Fitting a nanobody to a RelE/ParE family toxin

The surface our binder covers is a helical stretch of the target, together with neighbouring strand residues and a charged loop. It offers a mixture of greasy side chains, exposed backbone and charges. The target is a RelE/ParE family toxin of a type II toxin-antitoxin system from Parabacteroides goldsteinii.

Here is the target: MWKNKLWRKKAIEYENLIYETVRQLTSGYLLNAEYPYLPTKDKRYRRAILPAHFILYRITKDRIEVLNILHQAVSITQAKKNRNIKP

And here is the starting nanobody, numbered straight along its chain: QVQLVESGGGVVQAGGSLRLSCAASGSDLSTYLVAWYRQAPGNVRRLVAAISRSGSRTNYEDSVRGRFTISRDNAENTVSLQMNSLKPEDTAIYYCNVLFPDPRTGELRLSWGQGTQVTVSS

Co-folded model of the target and the binder:
């Protein structure tokens, strides 16, 4: 019983970290590095770093779009798959 | 609700200088990264420069690095873009913007000013 409670607490804490990292994009979204496997002229694909993951997001004219949350060991094959994400 | 007003645009000879200003009303810019974008006719808006909320970090498009300087004065709630050594290819409408959470949905949205025209003649 308490192990499930501990797992739920840790999952909630990680979900809160993800949410806060997205919210903190208001202070840093143009300072985060371009995602190197989806290069564009306007560098619209960027990543925000988490402890074991990163948040892949896209800058559009009107908003930020969170596309995926990926392990930092993502292969080049998976990165090319993400490039097919369209607006 | 953030309302942004750009000023300082105009017509200038190549090699000249202009200083753009972005002022906000109804909101405190000191909590946000602020950016300048520009849009030439027939093109999309593109990033020119960005400045962190404290002013300690900046980012510039390669074509303006060393010629343009973004700065902020949080006490006066303004962000400025000093543009030196202007070239005809710098001709565009210049916009400042902030990314803010929509108060109804929490979605992160870009708020834009009306823009200020910069025209560089050769």
């Amino acid at each position: 019983m308490w192990k499930n409670k501990l797992w739920r607490k840790k999952a909630i804490e990680y979900e809160n970290l993800i949410y806060e990292t997205v919210r903190q994009l208001t202070s840093g979204y143009l300072l985060n590095a371009e995602y190197p496997y989806l290069p564009t002229k306007d560098k619209r694909y960027r990543r925000a770093i988490l402890p074991a993951h990163f948040i892949l997001y896209r800058i559009t004219k009107d908003r930020i779009e969170v596309l995926n949350i990926l392990h930092q060991a993502v292969s080049i094959t998976q990165a090319k798959k993400n490039r097919n994400i369209k607006p | 609700q953030v309302q942004l007003v750009e000023s300082g645009g105009g017509v200038v000879q190549a090699g000249g200088s202009l200083r753009l200003s972005c002022a906000a009303s109804g909101s405190d810019l000191s909590t946000y990264l602020v950016a300048w974008y520009r849009q030439a006719p027939g093109n999309v808006r593109r990033l020119v420069a960005a400045i962190s909320r404290s002013g300690s970090r900046t980012n510039y498009e390669d074509s303006v690095r060393g010629r343009f300087t973004i700065s902020r004065d949080n006490a006066e709630n303004t962000v400025s873009l000093q543009m030196n050594s202007l070239k005809p290819e710098d001709t565009a409408i210049y916009y400042c913007n902030v990314l803010f959470p929509d108060p109804r949905t929490g979605e992160l949205r870009l708020s834009w000013g009306q823009g200020t025209q910069v025209t560089v003649s050769s």

Every structure we look at, and every gain, loss or tie, is a computational estimate rather than a measurement. At the outset, the binder's CDR1 and CDR2 meet the target's helical residues T26 to L31, while CDR3 reaches from the helix across to K61 through I64. We compare each mutant with the template, meaning the best design so far.

When L99K is introduced, the predicted complex is far weaker. The binder's L99, in CDR3, rests against the target's L25, T26, Y29 and I64, and with lysine there the binder cannot be placed reliably. A charge is presumably costly in such a nonpolar spot.

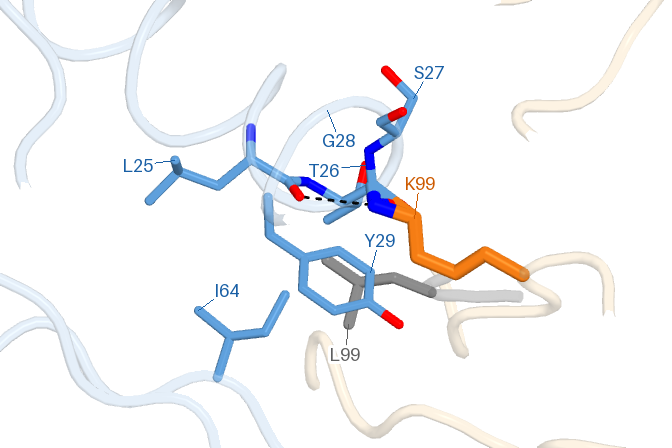
L99K near the target's L25, T26, Y29 and I64, with the old side chain gray, the new one orange and target residues blue. Dashes in these pictures mark polar contacts in a single prediction; the text goes by what most predictions agree on, which may be fewer bonds.

The L110M mutant is predicted to bind better. In CDR3, methionine keeps the leucine's contacts with the target's Y29, K61 and D62, including the backbone hydrogen bond to D62, and also reaches R63. Elsewhere, the binder's Y37 gains a hydrogen bond to Y29. A longer, flexible side chain seems to suit this edge, and the mutant becomes the template.

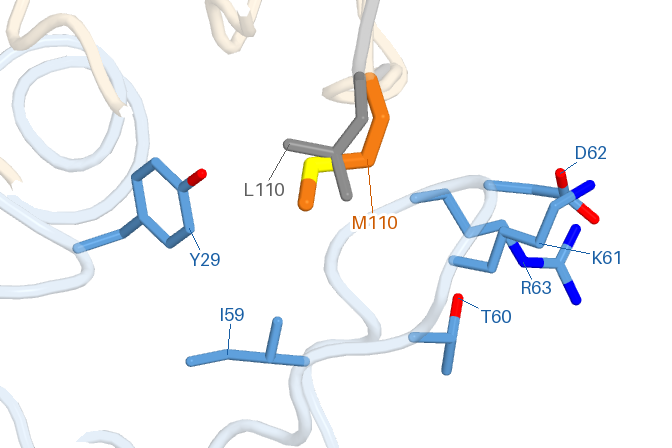
L110M beside the target's Y29 and K61 to R63.

The binder is next altered by N59L, and its modelled grip tightens. This CDR2 asparagine hydrogen-bonds to the backbone of the target's L30, whereas leucine lies against both L30 and L31. That greasy contact apparently outweighs losing the bond and the binder's A50 contact with L30. We carry N59L forward.

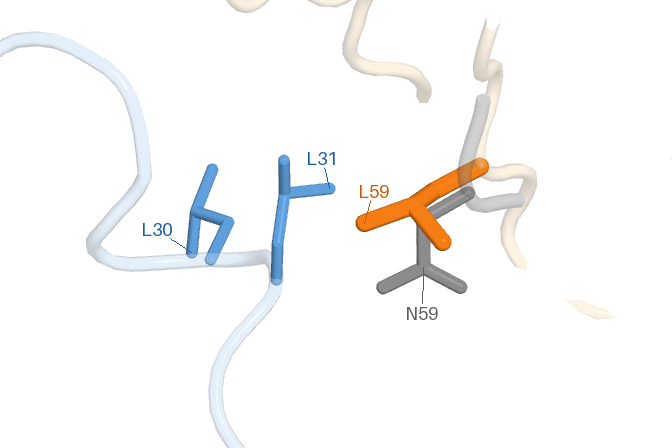
N59L beside the target's L30 and L31.

For L33I+L99K, the predicted affinity declines sharply. The binder's L33, in CDR1, makes a backbone hydrogen bond to the target's T26 and touches S27, Y29, L30 and L31; the mutant has no dependable placement. Since L99K was already damaging alone, we learn little about isoleucine.

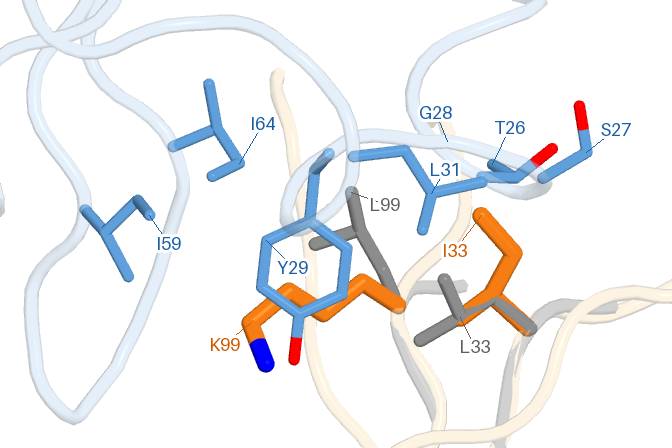
L33I+L99K laid onto the earlier pose, near the target's T26 to Y29, L31 and I64.

In simulations, the L108D mutant binds far less favorably than the template. This CDR3 leucine nestles against the target's V22, L25 and I64, and forms a backbone hydrogen bond with I64. Aspartate keeps no stable contact, and the binder sits differently, probably because a short, charged side chain cannot serve that hydrophobic patch.

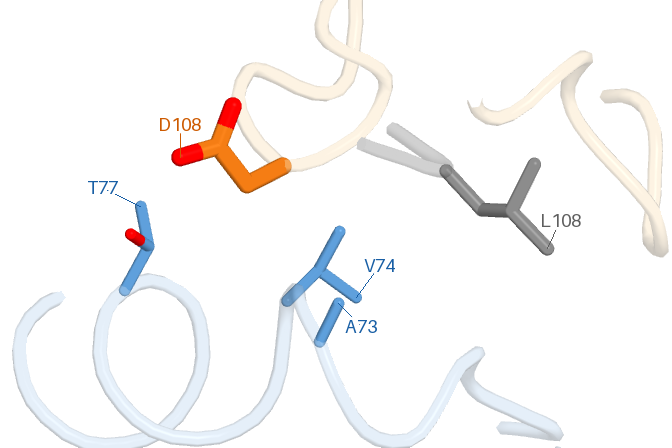
L108D with the old binder laid onto the new pose, near the target's A73, V74 and T77.

When M110L is introduced, the computed complex is weaker. Going back to leucine preserves the backbone bond to the target's D62 but gives up R63. The binder also loses its Y37 bond to Y29 and its R53 contact with S27, so methionine stays.

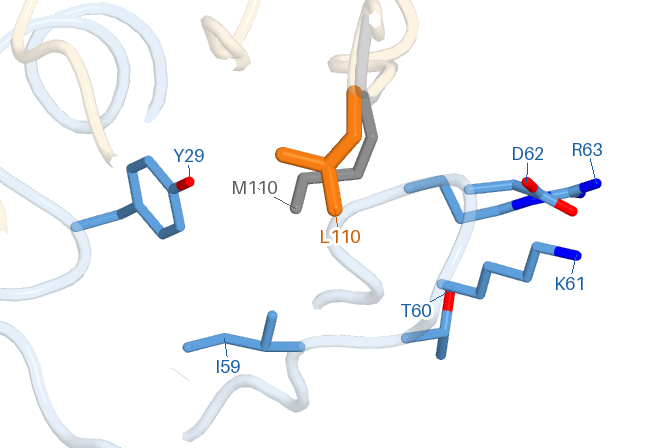
M110L beside the target's Y29 and K61 to R63.

The L99F mutant is expected to bind much worse. Phenylalanine is hydrophobic like the leucine it replaces, yet no trustworthy complex emerges. The space among the target's L25, T26, Y29 and I64 may be too tight for a ring.

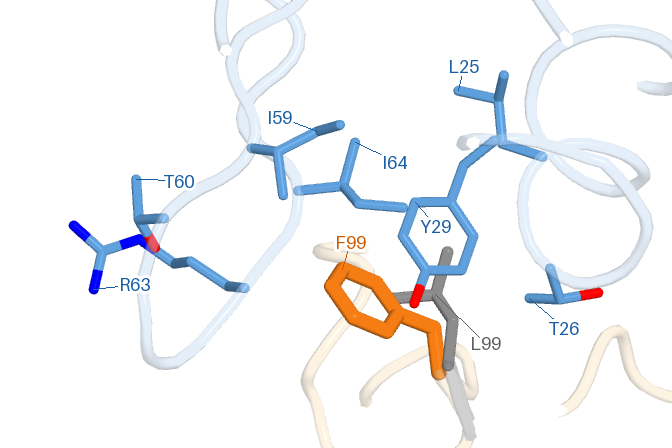
L99F among the target's L25, T26, Y29 and I64.

Now the binder is altered by L33F+L99Q, and its predicted grip loosens greatly. Both leucines face the target's helix around T26 and Y29, and without them the binder's position is uncertain. Bulk at 33, polarity at 99, or both could be responsible.

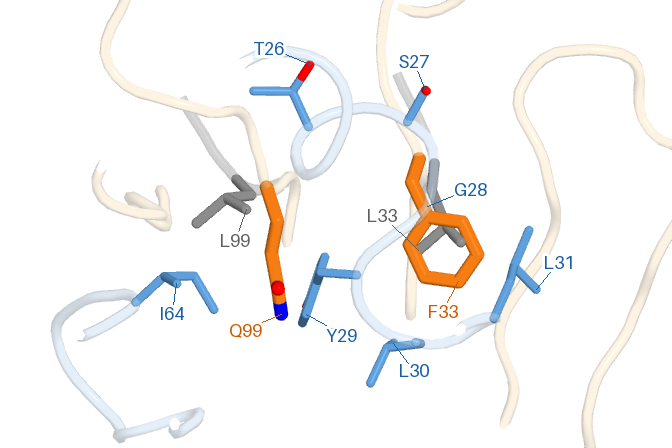
L33F+L99Q laid onto the earlier pose, near the target's T26 to L31 and I64.

For L33K, the computed affinity falls steeply. Again there is no convincing arrangement, and this time position 33 is the only change. Lysine likely brings an unpaired charge to where leucine meets the target's Y29, L30 and L31.

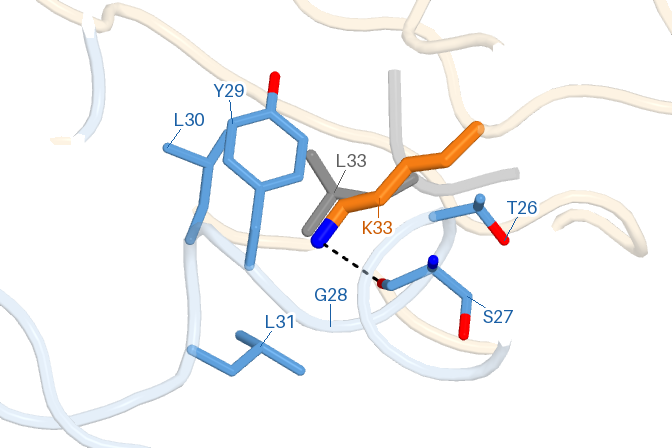
L33K beside the target's T26 to L31.

In simulations, the L33T mutant binds much less favorably than the template. Threonine touches the target's S27 and hydrogen-bonds to its backbone, but loses the bond to T26 and the contacts with Y29, L30 and L31. The binder's Y32, Y37 and L99 lose contacts too. A small polar side chain seems unable to replace leucine's hydrophobic reach.

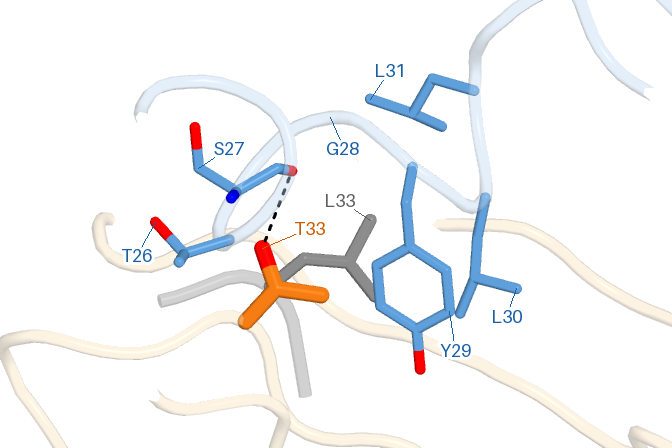
L33T beside the target's T26 to L31.

When M110W is introduced, the modelled complex is much weaker. Methionine fits between the target's Y29 and the K61 to R63 loop, while tryptophan leaves the binder without a credible position. Its rigid double ring is probably more than this site can take.

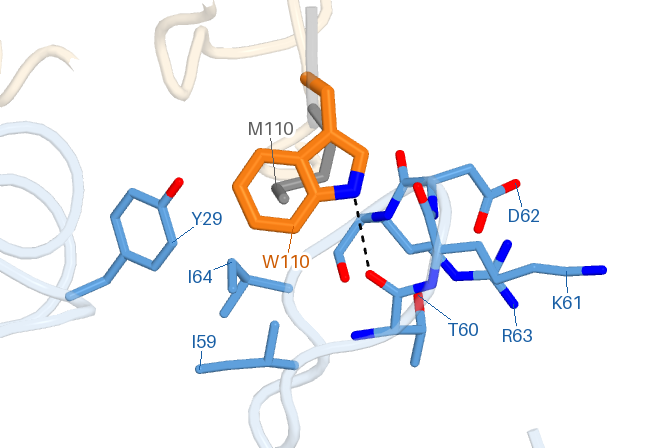
M110W beside the target's Y29 and K61 to R63.

The L59G+R109Y mutant is predicted to bind far worse. Glycine abandons the target's L30 and L31. In CDR3, tyrosine removes a positive charge close to the target's R63, but only grazes D62 and R63. The binder's A50 regains L30, while Y37 loses its bond to Y29. We cannot divide the blame between the mutations.

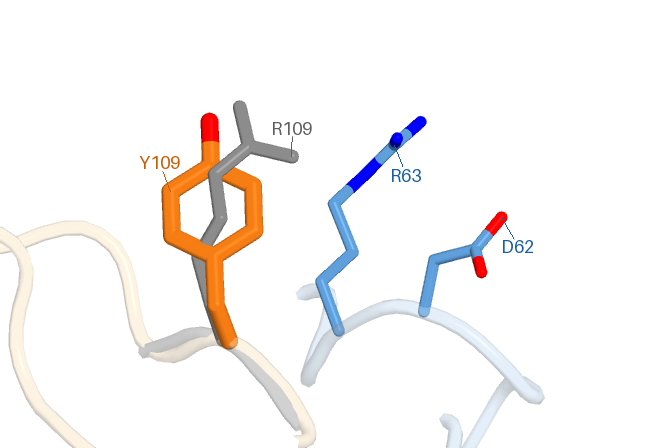
R109Y beside the target's D62 and R63.

The binder is altered by L59N+E107W, and its computed grip loosens. Asparagine returns to bonding with the backbone of the target's L30, an arrangement we have already seen fare worse than leucine. In CDR3, tryptophan gives up the E107 salt bridge to the target's R63 and finds no lasting partner, though its own cost is unclear.

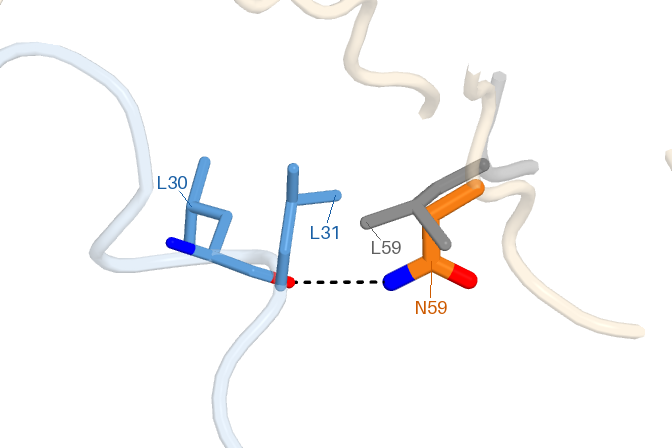
L59N beside the target's L30 and L31.

For P101L, the predicted affinity holds about steady. This CDR3 proline touches the target's T26, whereas leucine reaches Y19 and R23 instead. The binder's W112 gains contact with K61, but L33 loses its backbone bond to T26 and M110 loses R63. Gains and losses appear to cancel, and we keep the template.

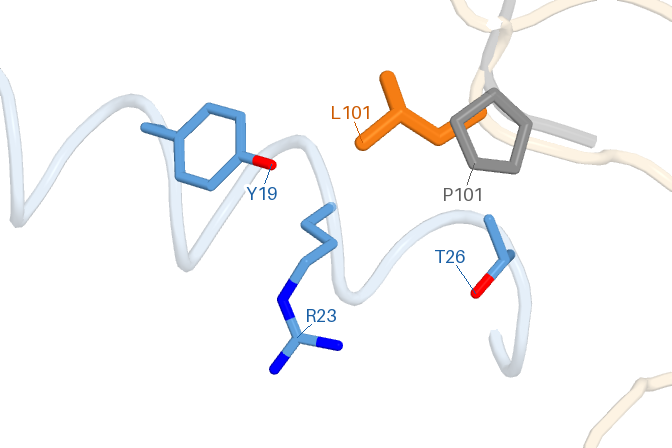
P101L near the target's Y19, R23 and T26.

In simulations, the L99Y mutant binds far less favorably than the template. As with phenylalanine, nothing well defined replaces leucine's fit against the target's L25, T26, Y29 and I64, which again suggests too little room for a ring.

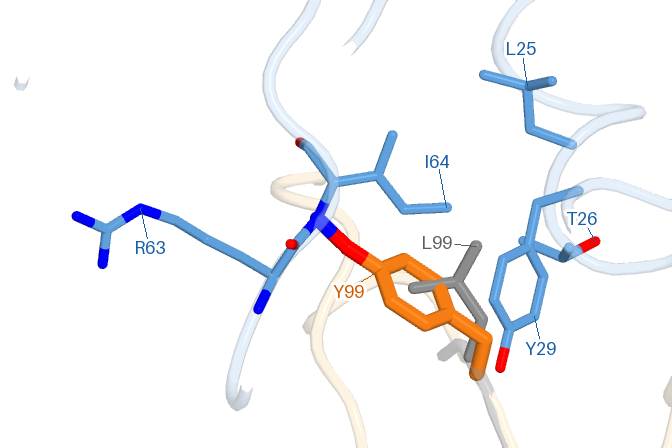
L99Y among the target's L25, T26, Y29 and I64.

When L99V+P101I is introduced, the predicted complex is tighter. Valine lets go of the target's L25 but retains T26, Y29 and I64, while isoleucine keeps T26 and adds R23. The binder's E107 salt bridge to R63 disappears, as does the close approach of its like-charged R109. The pair may fit the helix better, but neither mutation is tested alone. We keep both.

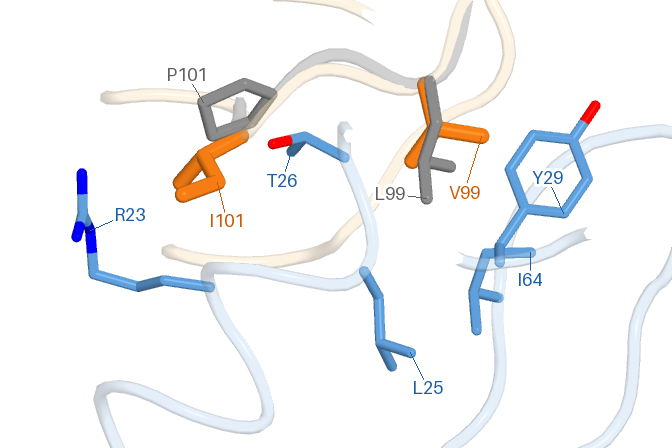
L99V+P101I beside the target's R23, L25, T26, Y29 and I64.

That gives us the best design overall, N59L+L99V+P101I+L110M, which has a confidently modelled interface and is predicted to bind far better than the starting nanobody.

Here is its sequence: QVQLVESGGGVVQAGGSLRLSCAASGSDLSTYLVAWYRQAPGNVRRLVAAISRSGSRTLYEDSVRGRFTISRDNAENTVSLQMNSLKPEDTAIYYCNVVFIDPRTGELRMSWGQGTQVTVSS

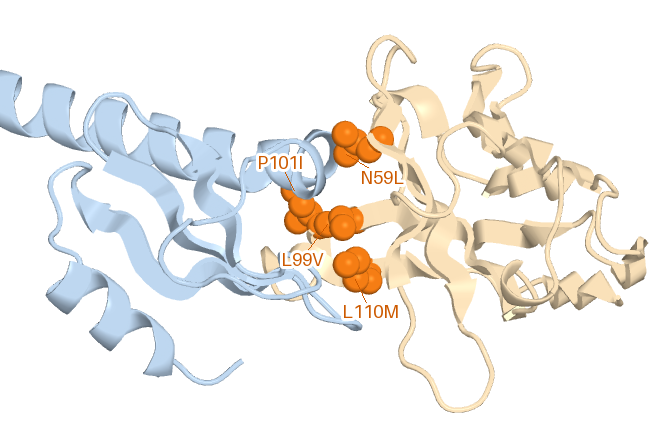
The final complex, with the target pale blue, the binder pale orange and the changed side chains as orange spheres.

So what does this target want? The predictions favor nonpolar side chains of the proper size along its helix. On the binder, that means leucine at 33 and 59 to cover the target's L30 and L31, and leucine at 108 against V22, L25 and I64. Position 99 calls for a compact aliphatic residue: leucine, or valine when paired with isoleucine at 101. At 110, flexible methionine is preferred beside the target's Y29 and charged loop.

The favored design also keeps backbone hydrogen bonds from binder positions 33, 108 and 110 to the target's T26, I64 and D62, while the salt bridge to R63 appears dispensable. What the predictions discourage is charge at 33, 99 or 108, aromatic bulk at 99 or 110, and trading broad hydrophobic contact at 33 or 59 for a side-chain hydrogen bond.